The starting design was a 117-residue nanobody, modelled against strands and neighbouring loops of a coat protein from an RNA virus (Riboviria). It leaned on the target with all three CDR loops and part of its framework.

Target: MNTGGARRKGRNGKRTRTGRARRNPVRPIVMVAPTRPTWRNRRRPTRSNRGRGQLRNAGGTSNSETFVFNKDSLKGNSKGTITFGPSLSESVALSGGVLKAYHEYKITKVNVRFFSESASTAEGSIAYEVDPHCKLTELGSTLRKFTITKAGQATFGASKINGLEWHDSSEDQFKIHYKGNGSTTTAGYFQIRYWVSLHNPK

Starting nanobody: QLQLVESGGGLVQAGGSMRLSCAASGFSDIMRIGWHRQAPGKQRELVAKIMGGSIYYDDSVKGRFTISRDNTKNTVYLQMNSLKVEDTAVYYCAAHPARSLDGSLYWGQGTQVTVSS

Predicted complex (target, then binder):
């Protein structure tokens, strides 16, 4: 059953227009989700909201889930790729959980937060880039970056991450590439939250 | 107000042991807490941390240092064994509280550890 939901642009209301100039990141219009993992090692890759991540959908109804994971141990010179889909090894709730239960999915939003673990005198930045069709093998030509001495975040909506259309649960949807230009000293970690719609139970 | 207070530093002979403590006050929930150190002339570097039940150690201290935490006292400890002269540094406790939206670490004032040969 195809419910054209991808067209639904969600109007919403209220988010961000308040002028908070002290935070340099532009605040997109998003659902407010200012949650942090609890200290007890609860990245809650599975049911942070109720104990069951996937639901017993009956008859082809859609389900929506939100997951979070950390990409730890970033150094000033780290580089890598995070692949969202069945290849996401950092978040088994997606790759080993809900994608085994549904034929189609789409990730409709991703929030990347950088948490600095460096001293204020560290140098460098970590550049990052969304690869919405999985066409690159590494960082391309982006100017988006996190300064290693400061926390930062970026949010990408569905149009930026190939999230307007349903994908087969066997295919990766998009990638995020990153590359630091700093030293081998500790930079920090990413905390990544993503929103998934699920469709057509297996 | 959020505050981290280190204690337990001092002078110790090489091969000896020392335990550092960090008391966290004003924090209702802590996402990550750990120890960094800064040796003279060097950058401050992560030594050990606890985040979400996972524990990290820098390679230079694995097997010699143990980080632990007492949730009832909101205190984290660093047990340092088999100390070496290169462990001499100011040791800082640092934490990310669960409610901080800015994502920056909160730092303690530091405690000096001096390992003499």
């Amino acid at each position: 059953m195809n419910t054209g939901g991808a067209r639904r642009k969600g109007r919403n209301g209220k988010r961000t227009r308040t002028g908070r100039a002290r935070r340099n990141p532009v605040r997109p219009i998003v659902m407010v989700a200012p949650t942090r993992p609890t200290w007890r090692n609860r990245r809650r890759p599975t049911r942070s909201n109720r104990g069951r991540g996937q639901l017993r959908n009956a008859g082809g109804t859609s389900n929506s889930e939100t997951f979070v994971f950390n990409k730890d141990s970033l150094k000033g010179n780290s580089k890598g790729t995070i692949t969202f889909g069945p290849s996401l090894s950092e978040s088994v709730a997606l790759s080993g959980g809900v994608l085994k239960a549904y034929h189609e999915y789409k990730i409709t939003k991703v929030n990347v937060r950088f948490f600095s673990e460096s001293a204020s005198t560290a140098e460098g930045s970590i550049a990052y880039e969304v690869d919405p069709h999985c066409k690159l093998t590494e960082l391309g030509s982006t100017l988006r970056k996190f300064t290693i001495t400061k926390a930062g975040q970026a949010t990408f909506g569905a149009s930026k991450i190939n999230g307007l259309e349903w994908h087969d649960s066997s295919e990766d949807q998009f990638k995020i590439h990153y590359k630091g230009n700093g030293s081998t000293t500790t930079a920090g970690y990413f905390q990544i939250r993503y929103w998934v719609s699920l469709h057509n139970p297996k | 107000q959020l505050q981290l207070v280190e204690s337990g530093g001092g002078l110790v002979q090489a091969g000896g042991s020392m335990r550092l403590s960090c008391a966290a006050s004003g924090f209702s929930d802590i996402m990550r807490i750990g120890w960094h150190r800064q040796a003279p002339g060097k950058q401050r570097e992560l030594v050990a941390k606890i985040m979400g039940g996972s524990i990290y150690y820098d390679d230079s201290v694995k097997g010699r240092f143990t980080i632990s935490r007492d949730n009832t006292k909101n205190t984290v400890y660093l047990q340092m064994n088999s100390l070496k002269v290169e462990d001499t540094a100011v040791y800082y406790c640092a934490a990310h509280p669960a409610r901080s939206l800015d994502g920056s670490l909160y730092w303690g004032q530091g405690t000096q550890v001096t390992v003499s040969s």

Residues are numbered sequentially along each chain, not by an antibody scheme. All structures and outcomes here were computed rather than measured, and reflect how a prediction model judged each interface.

The target's E117 sat at the centre, forming salt bridges with the binder's R32 and K49 and touching its H36 and L105. K49 also paired with target D72. Nearby, the binder's M31, M51 and H96 covered two aromatic target residues, F115 and Y189, while framework residues 44 to 46 met target A119, T185 and T186. Each variant was made from the best design so far, called the template.

The first variant carried the changes S28->T, M51->L and R99->S. Of the old residues, only M51 in CDR2 had steady partners, target N70 and Y189. The modelled interaction got stronger, and this became the template. L51 kept both partners and added target D72, while a shift brought binder M31 and R32 against Y189 and cost binder E45 its contacts. Leucine may fit this spot better, though the three changes were not tested separately.

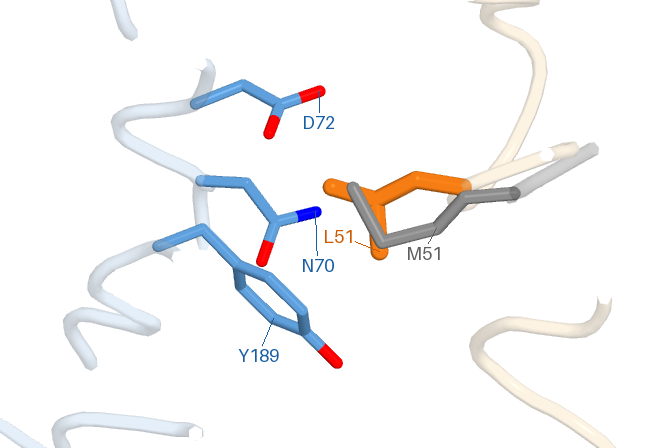
M51->L beside target N70, D72 and Y189, with the old side chain gray, the new one orange and target residues blue. Dashes in these pictures mark polar contacts in a single prediction; only those that persist from model to model count as bonds in the text.

H96->L, A98->W and S100->W came next, all in CDR3. H96 had rested against target F115 and Y189, hydrogen bonding to the latter. S100 had a backbone hydrogen bond to target R113, and A98 had no steady partner. The set was predicted to destabilize the complex severely, and the nanobody could not be placed reliably. Leucine cannot supply histidine's hydrogen bond, and two tryptophans may have crowded the loop.

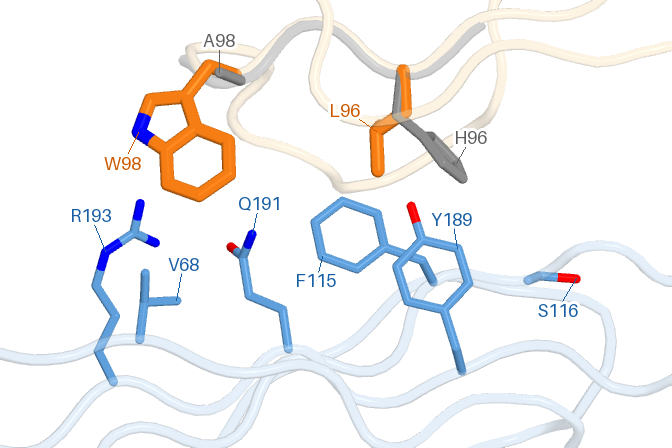
H96->L and A98->W laid onto the template's pose, near target F115, S116 and Y189.

The same positions then took polar residues, H96->T, A98->Q and S100->Q, again facing target F115, Y189 and R113. The modelled interaction got much weaker. T96 only grazed F115, Q100 only grazed R113, and Q98 found no partner. Threonine was probably too short to reach Y189, which also lost touch with binder M31 and R32.

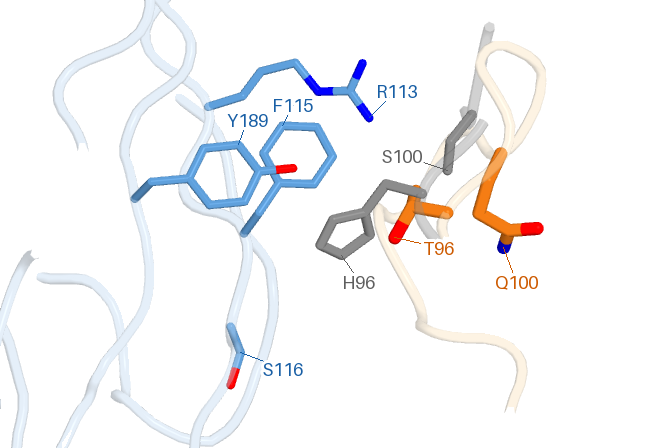
H96->T and S100->Q with target R113, F115, S116 and Y189.

Another variant combined K49->L, L51->I and A98->W. K49 had bridged target D72 and E117, with L51 alongside on target N70, D72 and Y189. This was predicted to be very damaging, and no dependable arrangement emerged. Removing a positive charge from between two acids is a plausible cause, although the other changes may have contributed.

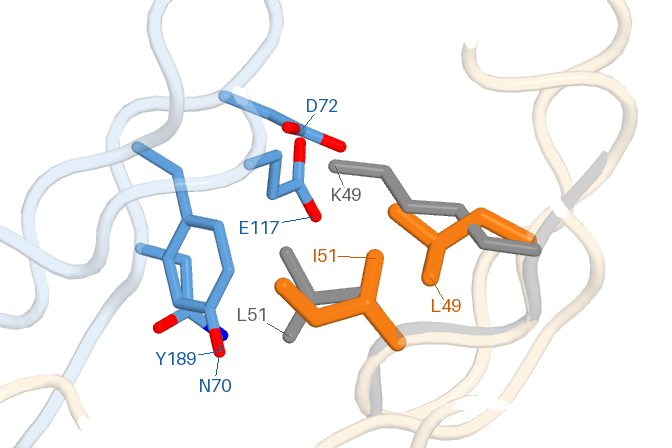
K49->L and L51->I overlaid on the template's pose, with target N70, D72, E117 and Y189.

R32->K, L51->M and H96->L replaced three residues that all touched target Y189, with R32 also salt bridged to target E117. Predicted stability fell sharply, leaving no trustworthy pose. Lysine keeps arginine's charge but lacks its flat, branched tip, and leucine at 96 again removed a hydrogen bonding group, so several losses may have added up.

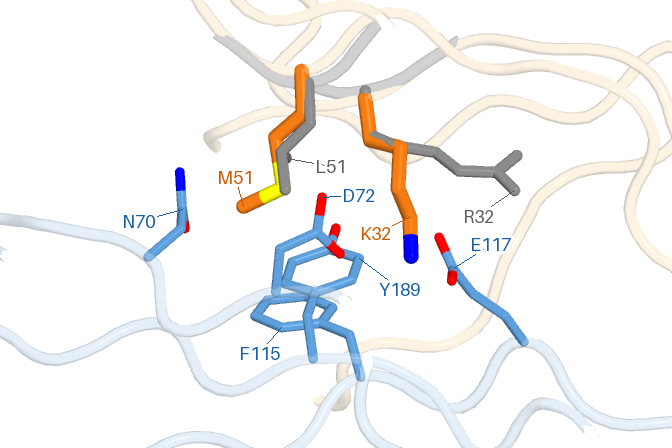
R32->K and L51->M on the template's pose, near target N70, D72, E117 and Y189.

M31->F, H96->R and S104->N were tried together. Binder M31 had lain against target F115, Y189 and Q191, sharing the two rings with H96, while S104 had no lasting contact. The complex was predicted to be strongly destabilized. Its geometry was too uncertain to say why, though a rigid phenylalanine may fit poorly where flexible methionine had been.

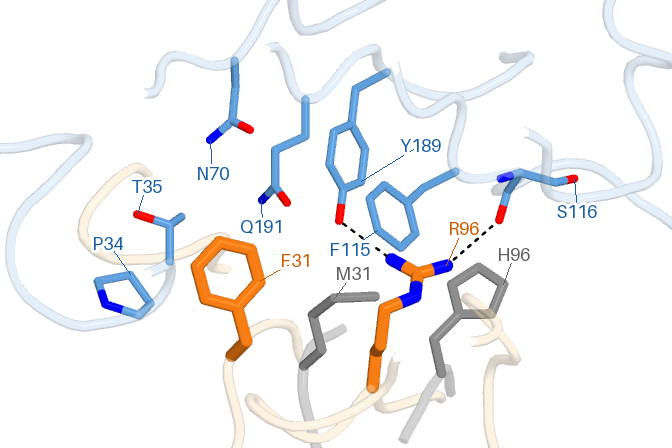
H96->R and M31->F with target F115, S116, Y189 and Q191.

Then came L51->I, Y56->H and S100->N. L51 had touched target N70, D72 and Y189, Y56 had brushed target S73 and K75, and S100 had its backbone bond to target R113. The modelled interaction became far weaker, with no clear placement. Isoleucine branches closer to the backbone than leucine and may sit badly here, but it was never tested alone.

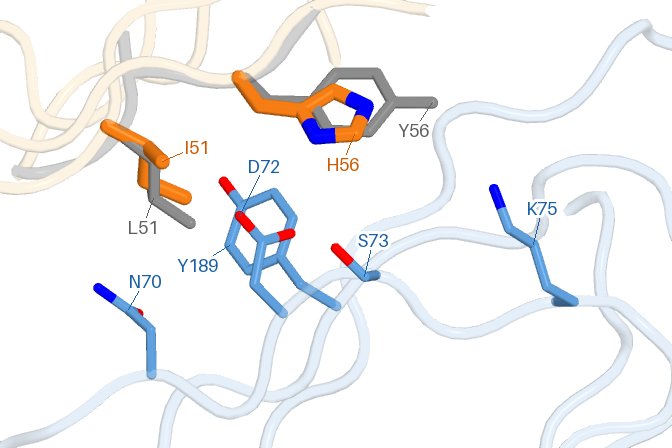
L51->I and Y56->H placed on the template's pose, beside target N70, D72, S73 and K75.

L51->I also appeared with R32->Y and L101->R. R32 had contacted target E117 and Y189, and the backbone of L101 had bonded to target R113. The prediction was one of heavy damage, and the contacts could not be read with confidence. Tyrosine cannot form a salt bridge, and an arginine near R113 might be repelled.

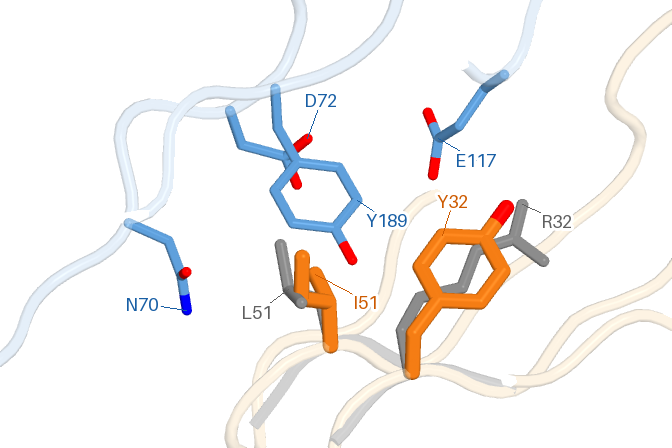
R32->Y and L51->I superimposed on the template's pose, with target N70, D72, E117 and Y189.

H96->Y, S100->Y and G103->S altered CDR3, where H96 met the target's aromatic pair, S100 bonded to target R113, and G103 skimmed target R113, F115 and A151. These changes were predicted to destabilize the complex greatly. No convincing pose remained, perhaps because the loop had too little room for the added bulk.

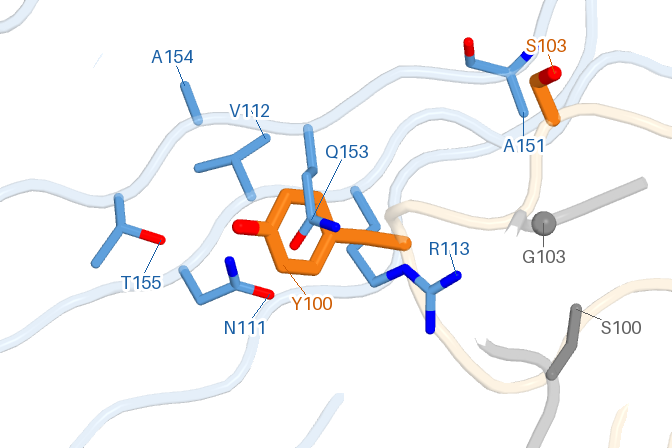
S100->Y and G103->S laid onto the template's pose, near target R113 and A151.

The next variant brought G52->Q, L101->E and S104->D. Neither G52 nor S104 had a steady partner, and L101 bonded to target R113 through its backbone. The combination was predicted to be advantageous and became the template. Q52 made a new hydrogen bond to target N70, E101 kept the backbone bond, and D104 lightly touched target A151, while binder R32 slipped off target Y189. The added bond may have helped, as may negative charge near R113, although no salt bridge appeared there.

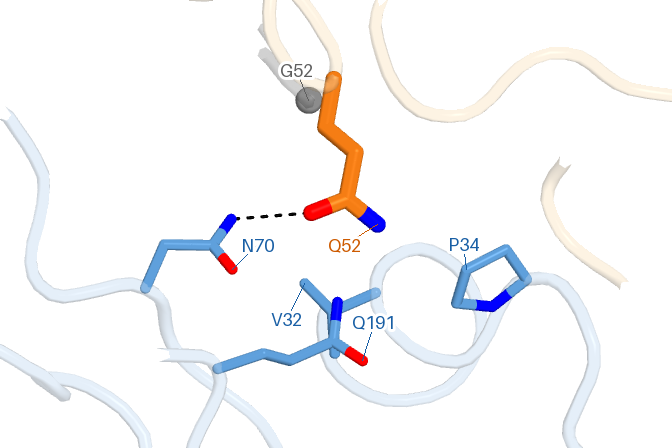
G52->Q with target N70 and Q191.

On that template, H96->M, G103->Y and D104->W replaced the histidine on target F115 and Y189 and two residues lying loosely against target A151. The computed interaction weakened drastically, and the nanobody's position became uncertain. Methionine is a poor substitute for a hydrogen bonding side chain, and two large rings may have been hard to accommodate.

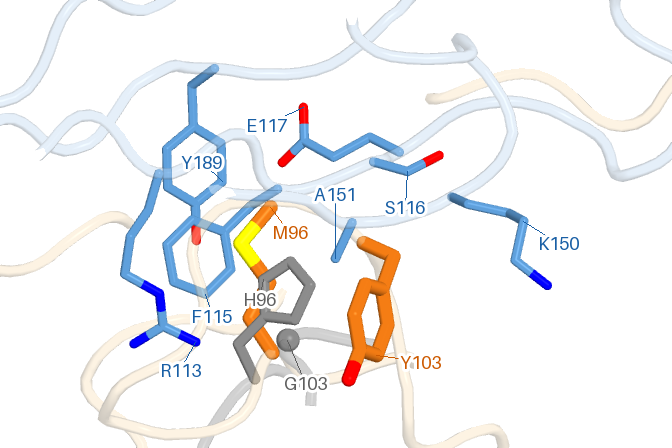
H96->M and G103->Y overlaid on the template's pose, near target R113, F115, A151 and Y189.

L51->H, E101->L and D102->A followed. L51 had sat against target N70, D72 and Y189, E101 had the backbone bond to target R113, and D102 had grazed R113 and target A151. The variant was predicted to be damaging, though less severely than the previous one. H51 hydrogen bonded to D72, L101 and A102 kept the old contacts, and binder E45 regained target T185 and T186. These contacts do not explain the decline, but losing two acids near R113 may have mattered.

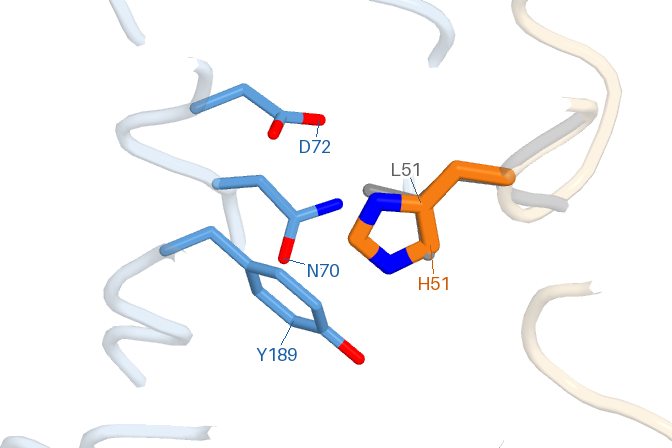
L51->H with target N70, D72 and Y189, the old binder laid onto the new pose.

M31->F and R32->Y were paired with G103->T. Binder M31 had covered target F115 and Y189, R32 had its salt bridge to target E117, and G103 made only glancing contacts. The modelled interaction got much weaker. Y32 hydrogen bonded to E117 and touched Y189, and T103 settled against target R113 and F115. However, F31 held only F115, and binder H96 lost Y189 altogether. The larger side chains may have displaced contacts worth more than those they made.

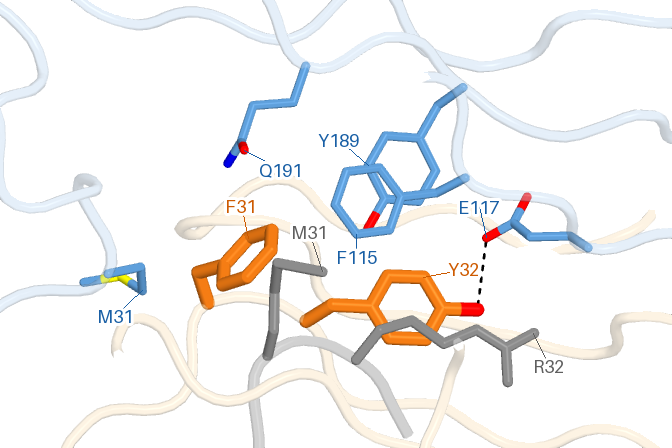
The binder's M31->F and R32->Y with target F115, E117, Y189 and Q191.

R32->Y, Q52->G and H96->R changed the residues bonded to target E117, N70 and Y189, respectively. They were predicted to destabilize the complex. The nanobody took a different pose, in which Y32 hydrogen bonded to E117, and R96 lay on target F115 and bonded to Y189. G52 had no steady contact, so the missing bond to N70 is one possible cause.

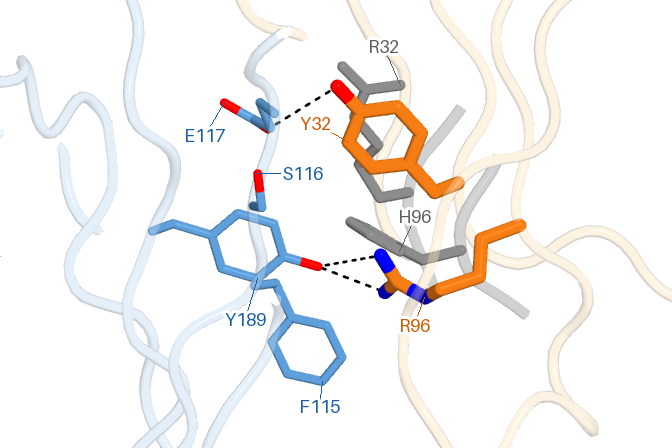
H96->R and R32->Y with target F115, S116, E117 and Y189.

Q52->G was also combined with L51->M and E101->Y. Q52 and L51 had shared target N70, L51 also reached target D72 and Y189, and E101 bonded to target R113. A large loss of stability was predicted. M51 did not reach D72 and G52 lost N70, while Y101 kept the backbone bond without the charge. This fits a preference for leucine and glutamine in CDR2, without separating their effects from that of position 101.

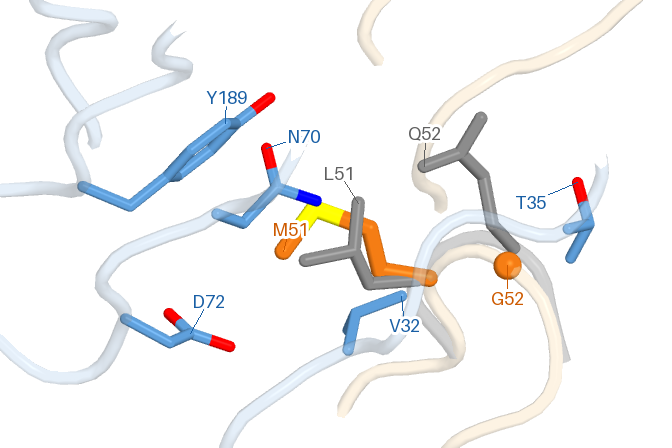
L51->M and Q52->G near target N70, D72 and Y189, the old binder laid onto the new pose.

Another combination was R32->Q, H96->R and D102->S. R32 had paired with target E117, H96 had held target F115 and Y189, and D102 had brushed target R113 and A151. The changes were predicted to stabilize the complex and were kept. Q32 hydrogen bonded to both E117 and Y189. R96 lay against F115 and bonded to Y189 and the backbone of target S116, while S102 stayed peripheral. As the pose shifted, binder Q43 and Y56 gained hydrogen bonds to target T121 and T186, respectively. Since R96 had also appeared in two rejected variants, its value probably depends on its neighbours: a smaller, neutral glutamine at 32 may leave room for its length and charge.

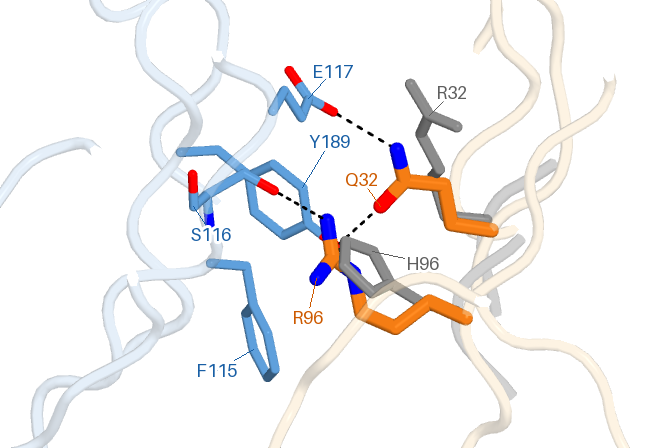
H96->R and R32->Q with target F115, S116, E117 and Y189.

That variant was the best overall, with a far stronger modelled interaction than the starting design. It carried S28->T, R32->Q, M51->L, G52->Q, H96->R, R99->S, L101->E, D102->S and S104->D.

Final nanobody: QLQLVESGGGLVQAGGSMRLSCAASGFTDIMQIGWHRQAPGKQRELVAKILQGSIYYDDSVKGRFTISRDNTKNTVYLQMNSLKVEDTAVYYCAARPASSESGDLYWGQGTQVTVSS

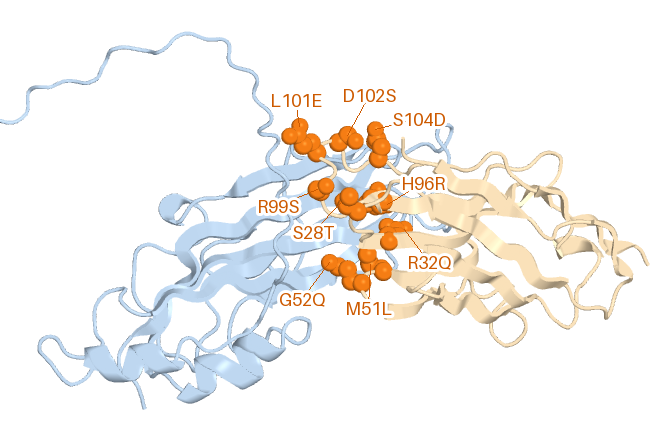
The whole final complex, with the target pale blue, the binder pale orange and side chains that differ from the start as orange spheres.

Against this target, the predictions favor a binder that covers F115 and Y189 while hydrogen bonding to the polar groups around them. Binder position 96 is best served by a side chain that can both rest on F115 and bond to Y189: histidine, or arginine alongside Q32. Position 32 should engage target E117, but need not be charged. Around these, the favored designs had flexible M31 on F115, positive K49 between target D72 and E117, leucine at 51 against target N70 and Y189, and glutamine at 52 bonding to N70. Binder H36, Q43 and Y56 extended the interface, and position 101 held target R113 through its backbone, with an acidic side chain possibly helping.

The predictions disfavored variants with nonpolar, short or tyrosine side chains at 96, aromatic rings at 31 or 32, isoleucine at 51, or new bulky aromatics in CDR3. Every change came with others, so these are patterns across combinations, and a side chain that appears in a rejected variant may still suit different neighbours.